A binder for this site on the aspartate/homoserine dehydrogenase NAD-binding domain-containing protein has to cover nonpolar side chains on helices and strands while accommodating the charged and polar groups around them. Burying hydrocarbon is generally favorable, but burying a charge without a partner is costly.

Target sequence: MSQPLNIGIAGLGTVGAGLVRLVTDHGSDLATRAGRAIDITAVSARDKKADRGIDISAIPWHDDPLALAADDGIDVVVELIGGSDGVAKDLCEAAIQNGKHVERHSARRRCCPPGSGNRS

Starting design, an 89-residue minibinder: GVTPLDRIRVIMAMVEVLVRKVKKVRKEHPEEVKDFDAKEFSRLAKEAEKRLNKMYKAPEDATEDQLGGAMGLIIKMVGGYLKMMKALQ

A model of the two together, with the target as the first chain:
């Protein structure tokens, strides 16, 4: 495979940190299975000092998640901010406007009652 | 660019690595992780595999909602994996 898949991650809570750890700790195995390398090109989160057992010192950081949408080095934005936060929506719209793919944790479903998505 | 097939393959690789890692930890550290919810993790993995295999049959027909839904399952599996790793500390 000639080029890596370049990922920007918005949200480094427990799950976002785990995704970074998965990609960084198992990069060679993932690349073999996926047929191309996977790179965490940049991340964005509110608390850079929160340490959940990952080393992000070598990963480019954006204070503003919208900068992930504008980063020409990113192919896919993984949106993990969650909830009905307007920032998550703005990020996804901006990423799509900039020709990027967006992969998000979505609770938007026609088959589910509106209130059921508020459970854990 | 990045094709639908590329995206499907990346998500499939994540499932496979998570399943292998969880299986290895449970074999090597059974007492430390005996309270890990292996049934729920397996349920999530099987559902993810089912959806990804369906998308793999016709990658160009995969929708953003299908890819997002599969990533949502990966997110839950990562959560379980982190809980397991915390139990080893």
């Amino acid at each position: 495979m000639s080029q890596p898949l370049n990922i920007g991650i918005a949200g480094l809570g427990t799950v976002g940190a785990g995704l970074v750890r998965l990609v960084t700790d198992h990069g060679s195995d993932l690349a073999t299975r996926a047929g191309r390398a996977i790179d965490i090109t940049a991340v964005s989160a509110r608390d850079k000092k929160a340490d959940r057992g990952i080393d992000i010192s070598a990963i480019p950081w954006h204070d503003d998640p919208l900068a992930l949408a504008a980063d020409d080095g990113i192919d896919v934005v993984v949106e993990l901010i969650g909830g009905s936060d307007g920032v998550a929506k703005d990020l996804c719209e901006a990423a799509i406007q900039n020709g990027k793919h967006v992969e998000r944790h979505s609770a938007r479903r026609r088959c589910c009652p509106p209130g059921s998505g508020n459970r854990s | 660019g990045v094709t639908p097939l590329d995206r499907i393959r990346v998500i499939m690789a994540m499932v496979e690595v998570l399943v292998r890692k969880v299986k290895k930890v449970r074999k090597e550290h059974p007492e430390e992780v005996k309270d890990f919810d292996a049934k729920e993790f397996s349920r999530l993995a099987k559902e993810a595999e089912k959806r990804l295999n369906k998308m793999y049959k016709a990658p160009e027909d995969a929708t953003e909602d299908q890819l997002g839904g599969a990533m949502g399952l990966i997110i839950k599996m990562v959560g379980g994996y982190l809980k397991m790793m915390k139990a080893l500390q």

The binder meets the target mainly through its first and third helices. All structures and binding outcomes here are computed, and would take experiments to confirm.

## Trial 1: Position 21

With threonine in place of Lys21, predicted binding is better. Both side chains lie against target His26 from the binder's first helix, so the contacts do not explain the gain. This variant becomes the template, the best design so far, on which further substitutions are made.

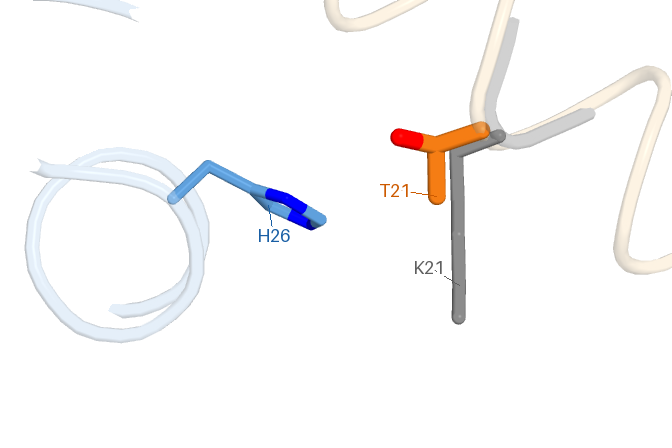
Threonine (orange) in place of Lys21 (gray), with target His26 (blue). Here and below, any dashes link polar atoms that lie close in one sampled model; the discussion ignores those that don't recur across predictions.

## Trial 2: Position 9

The prediction for valine in place of Arg9 is a large loss. Both touch target Ala34, but only arginine hydrogen-bonds to its backbone. Valine's side chain has no donor, which may account for the loss. The template keeps arginine.

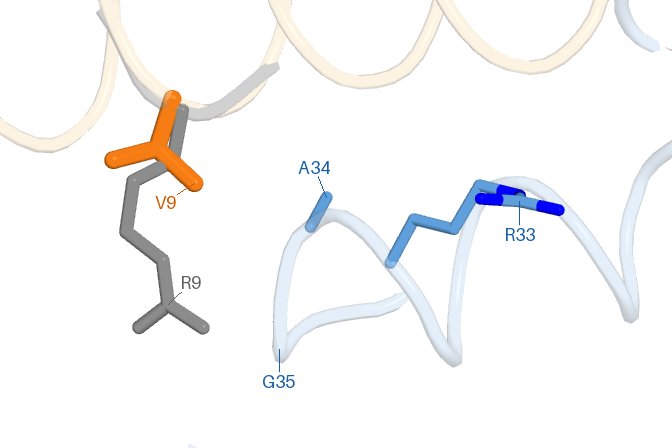
Valine in place of Arg9, with target Arg33, Ala34 and Gly35.

## Trial 3: Position 65

With alanine in place of Asp65, the binder is expected to bind about as tightly. Neither residue makes a steady target contact from this third-helix position. Binder Met71 newly touches target Val78 without evident benefit, and the template stands.

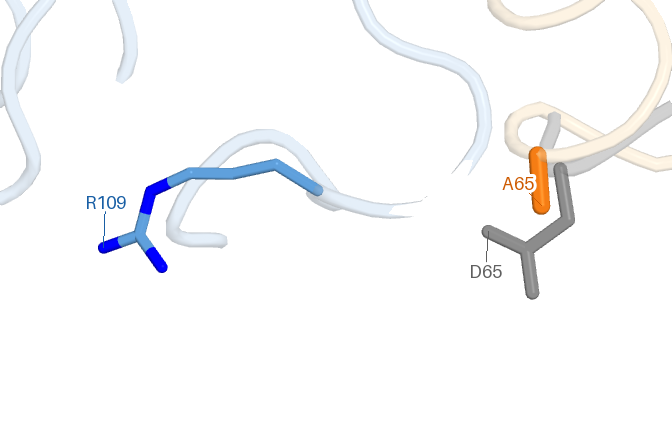
Alanine in place of Asp65, with target Arg109.

## Trial 4: Positions 13, 18 and 65

The variant with glutamate in place of Ala13, phenylalanine in place of Leu18 and asparagine in place of Asp65 is predicted to bind far less tightly. In the template, Ala13 rests against target Arg33 and Ala34, and Leu18 against target Leu22. Larger side chains might crowd either spot, but the variant cannot be placed reliably on the target, and no single substitution can be blamed. None is kept.

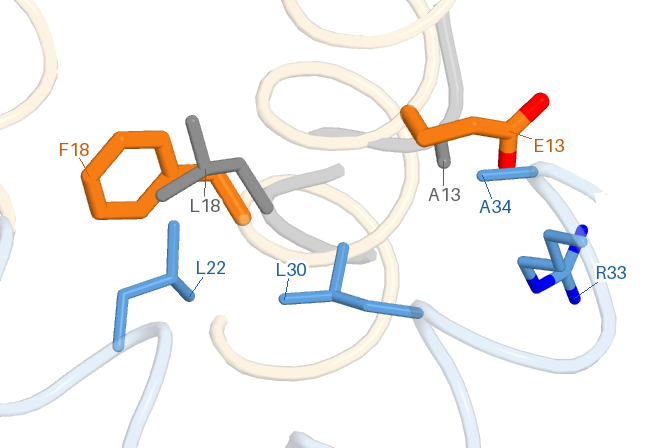
Glutamate in place of Ala13 and phenylalanine in place of Leu18, with target Leu22, Leu30, Arg33 and Ala34.

## Trial 5: Position 13

Leucine in place of Ala13 greatly weakens predicted binding. No trustworthy bound arrangement emerges. Alanine's methyl group probably fills the available space beside target Arg33 and Ala34, leaving too little for leucine or the earlier glutamate. Alanine stays.

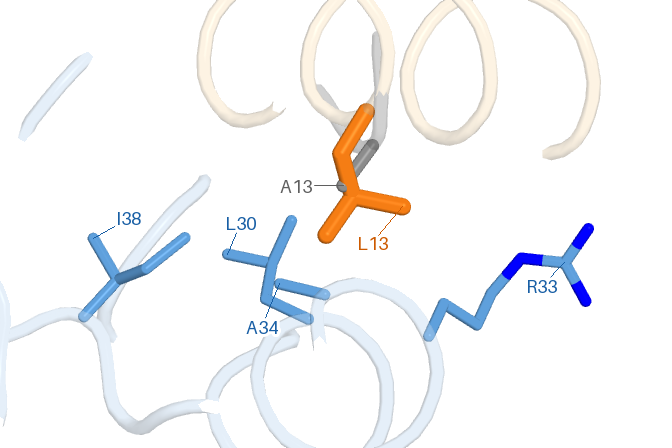
Leucine in place of Ala13, with target Leu30, Arg33, Ala34 and Ile38.

## Trial 6: Position 6

Where isoleucine stands in place of Asp6, computed affinity is roughly preserved. The salt bridge to target Arg36 disappears, while packing against that residue remains. The ion pair may add little, as often happens when water competes for the charges. The template is unchanged.

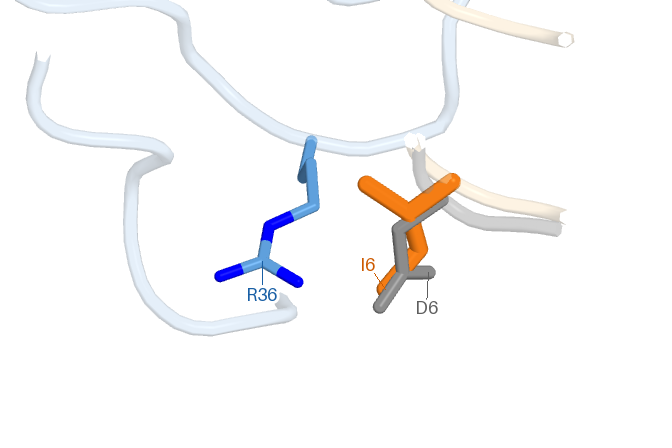
Isoleucine in place of Asp6, with target Arg36.

## Trial 7: Positions 10, 13 and 85

With methionine in place of Val10, leucine in place of Ala13 and phenylalanine in place of Met85, predicted binding is far worse. The template's Val10 touches target Leu5 and Ile38, and its Met85 touches target Arg21, but the variant's contacts are too uncertain to describe. Leucine at 13 is damaging enough alone, so the other substitutions cannot be judged. All are dropped.

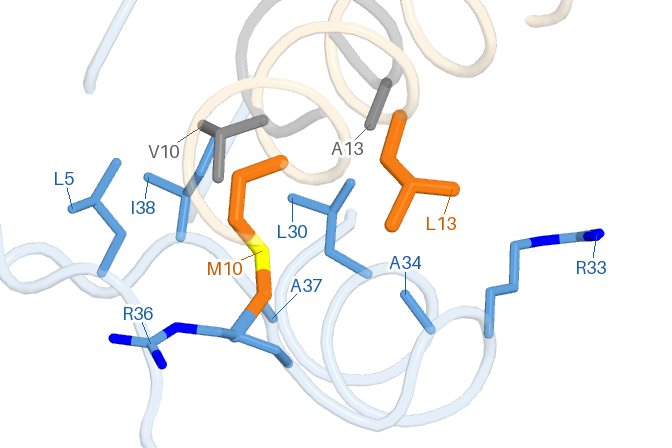
Methionine in place of Val10 and leucine in place of Ala13, with target Leu5, Arg33, Ala34 and Ile38 among the residues shown.

## Trial 8: Position 2

The prediction for glutamine in place of Val2 is a large loss. From the binder's opening loop, valine nestles against target Leu5, Asp75 and His101, whereas the variant finds no dependable placement. A polar amide plausibly suits this spot less well than a compact hydrocarbon. Valine remains.

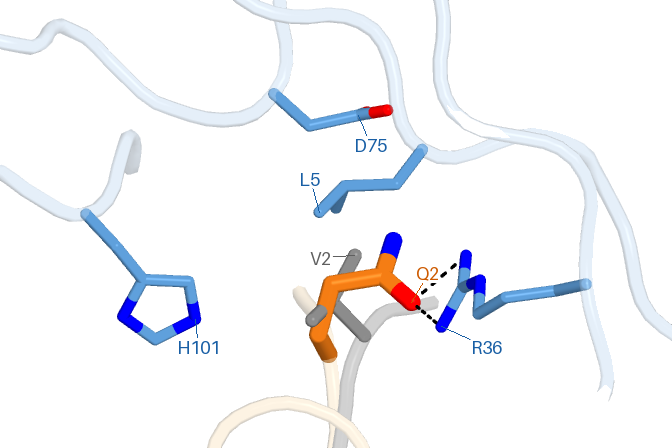
Glutamine in place of Val2, with target Leu5, Arg36, Asp75 and His101.

## Trial 9: Position 75

With phenylalanine in place of Ile75, the binder is expected to bind much more tightly. Isoleucine, on the third helix, touches target Val15, Leu80 and His105. The ring keeps these neighbors and also reaches target strand residues Val78 and Arg104, suggesting that it fills space isoleucine leaves empty.

Elsewhere, binder Lys83 meets target Thr14, while binder Val2 loses target Asp75 and binder Arg7 loses its packing and hydrogen bond with target His101. This variant becomes the template.

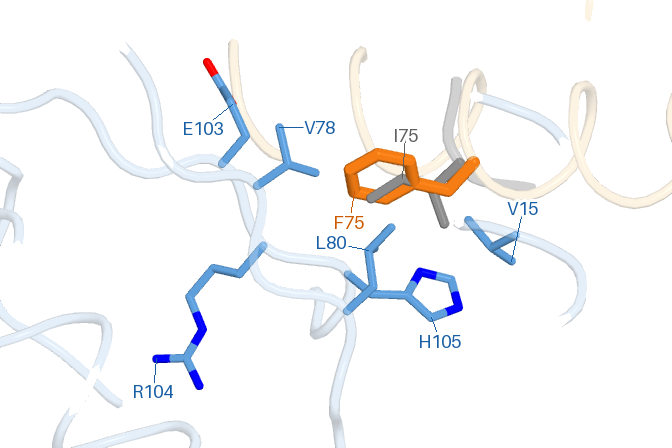
Phenylalanine in place of Ile75, with target Val15, Val78, Leu80, Glu103, Arg104 and His105.

## Trial 10: Position 82

The variant with histidine in place of Leu82 is predicted to bind more tightly. Histidine retains leucine's packing against target Thr14, Ala17 and Gly18, and adds hydrogen bonds to target Arg21 and the backbone of target Arg52. Its ring seems suited to this boundary, offering both a flat face and polar nitrogens. Binder Val17 also gains contact with target Leu22. His82 joins the template.

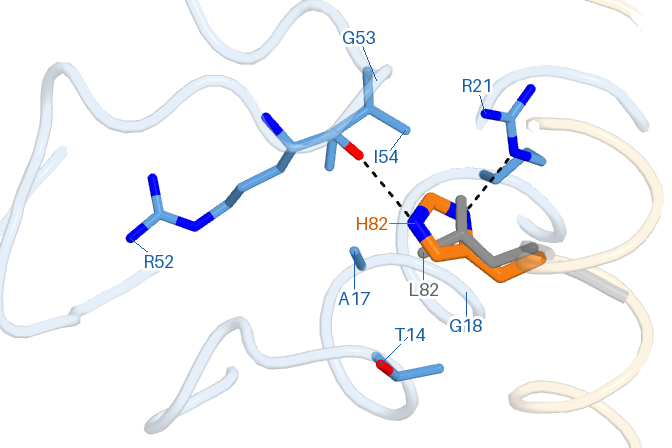
Histidine in place of Leu82, with target residues including Thr14, Ala17, Gly18, Arg21 and Arg52.

## Trial 11: Positions 17, 21 and 82

Together, isoleucine in place of Val17, valine in place of Thr21 and leucine in place of His82 weaken predicted binding. Ile17 trades target Leu22 for Arg33, Val21 still touches target His26, and Leu82 forfeits histidine's hydrogen bonds. Reversing the previous gain is a likely contributor, though other contacts also go, including binder Tyr81's hydrogen bond to target His26. The template stands.

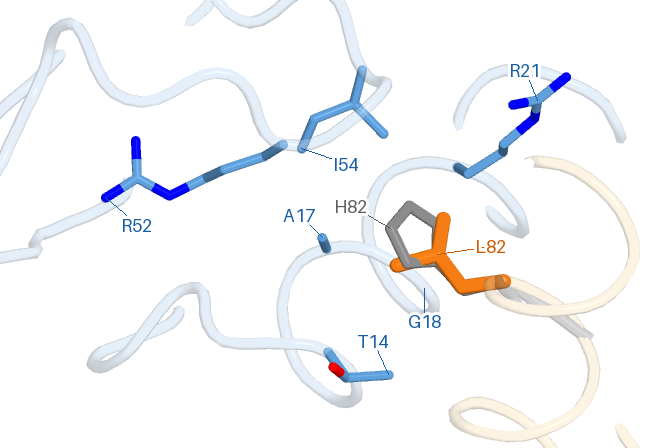
Leucine in place of His82, with target residues including Thr14, Arg21 and Arg52.

## Trial 12: Positions 2, 14 and 18

With leucine in place of Val2, glutamine in place of Met14 and methionine in place of Leu18, computed affinity is about the same. Leu2 still touches target Leu5 and His101, consistent with a nonpolar preference, but lacks valine's backbone hydrogen bond to His101. Gln14 and Met18 both remain against target Leu22. Position 14 loses target Leu19, which binder Phe75 and Val78 now reach, perhaps compensating. None of these substitutions is carried forward.

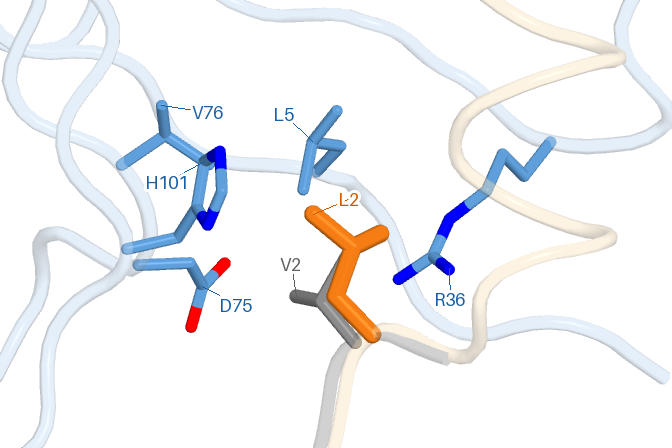
Leucine in place of Val2, with target Leu5, Arg36, Asp75, Val76 and His101.

## Trial 13: Position 1

With serine in place of Gly1, predicted binding is essentially unaffected. Either terminal residue only grazes target Arg36. Binder Val17 loses target Leu22, and binder Asp65 loses a salt bridge to target Arg110, at no apparent cost. Glycine stays.

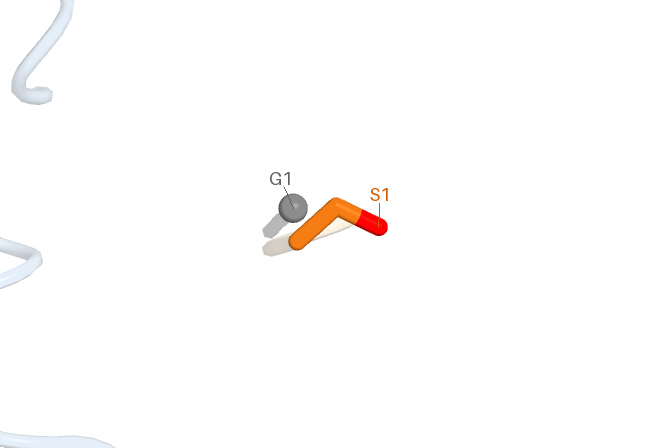
Serine in place of Gly1, with no target residue near enough to show.

## Trial 14: Position 86

The prediction for leucine in place of Lys86 is no appreciable change. Lysine only brushes target Arg21 and Arg52, and leucine brushes these and Gly53. The position seems too peripheral to bury a nonpolar side chain usefully, and the template keeps lysine.

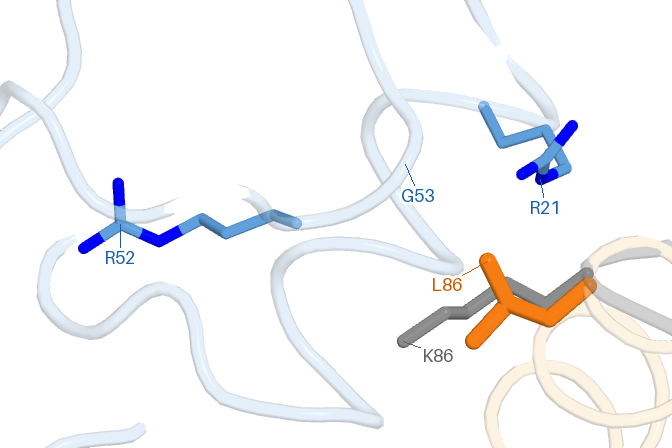
Leucine in place of Lys86, with target Arg21, Arg52 and Gly53.

## Trial 15: Position 78

With isoleucine in place of its Val78, the binder is expected to bind about as tightly. The longer side chain extends contact from target Val15 and Gly18 to Leu19 and Leu22. However, binder Met14 loses Leu19 and binder Val17 loses Leu22, so packing may simply be redistributed. The template is unchanged.

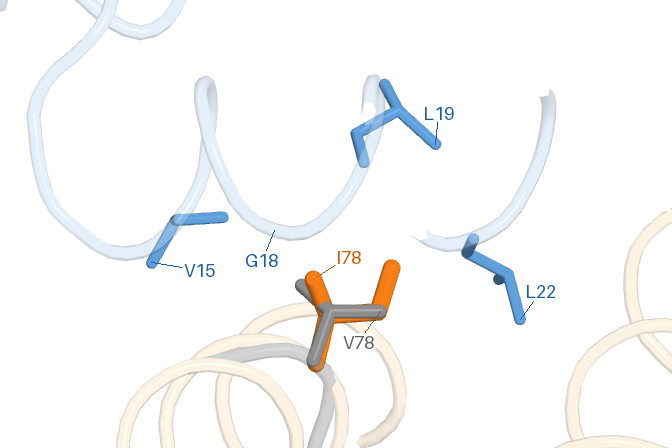
Isoleucine in place of binder Val78, with target Val15, Gly18, Leu19 and Leu22.

## Trial 16: Positions 6, 11 and 78

The binder with alanine in place of Asp6, lysine in place of Ile11 and isoleucine in place of Val78 is predicted to bind more tightly. Ala6 gives up the salt bridge to target Arg36, which binder Val10 now touches. Lys11 forms a salt bridge with target Glu103, where Ile11 has no steady partner, and Ile78 packs as in the previous trial. Since Ile78 alone changes little, the new ion pair is a plausible explanation, but no variant isolates it. All three enter the template.

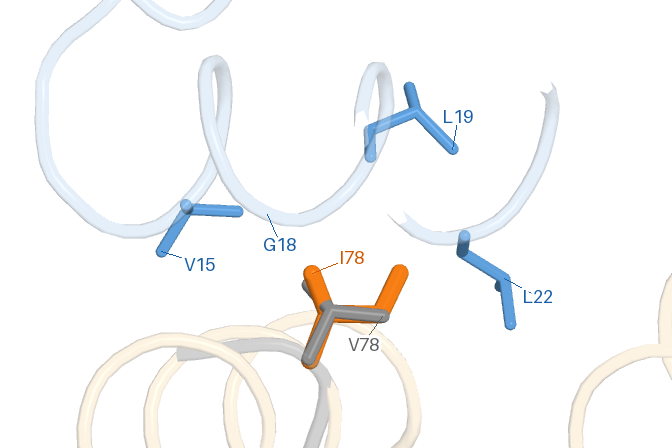
Isoleucine in place of binder Val78 in the combined variant, with target Val15, Gly18, Leu19 and Leu22.

## What the target wants

The trial 16 variant is the best overall, with predicted binding far better than the start and a confidently modelled interface. It carries Ala6, Lys11, Thr21, Phe75, Ile78 and His82.

Final design: GVTPLARIRVKMAMVEVLVRTVKKVRKEHPEEVKDFDAKEFSRLAKEAEKRLNKMYKAPEDATEDQLGGAMGLIFKMIGGYHKMMKALQ

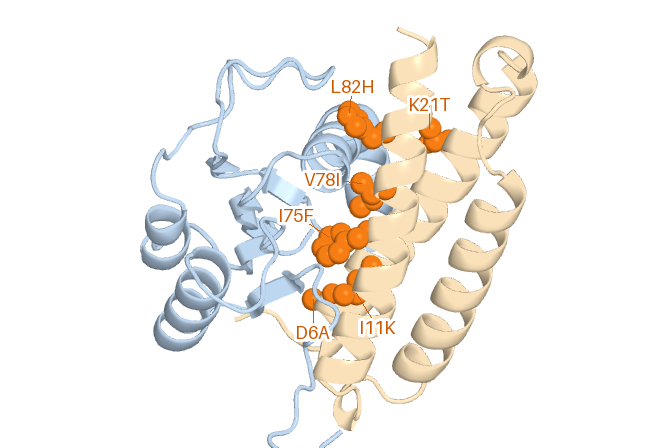
The final complex, with the target pale blue, the binder pale orange and side chains that differ from the start as orange spheres.

On the binder's third helix, the predictions favor an aromatic ring at 75, against target Val15, Val78 and Leu80, and a side chain at 82 that both packs and hydrogen-bonds, as histidine does. Valine or isoleucine serves at 78.

On the first helix, they favor small alanine at 13, arginine over valine at 9 and threonine over lysine at 21. A positive charge at 11, facing target Glu103, is supported only in combination. Binder position 2 appears to need a nonpolar side chain, while the single substitutions at 1, 6, 65 and 86 matter little. The predictions argue most strongly against bulk at 13, a polar amide at 2 and a short nonpolar side chain at 9.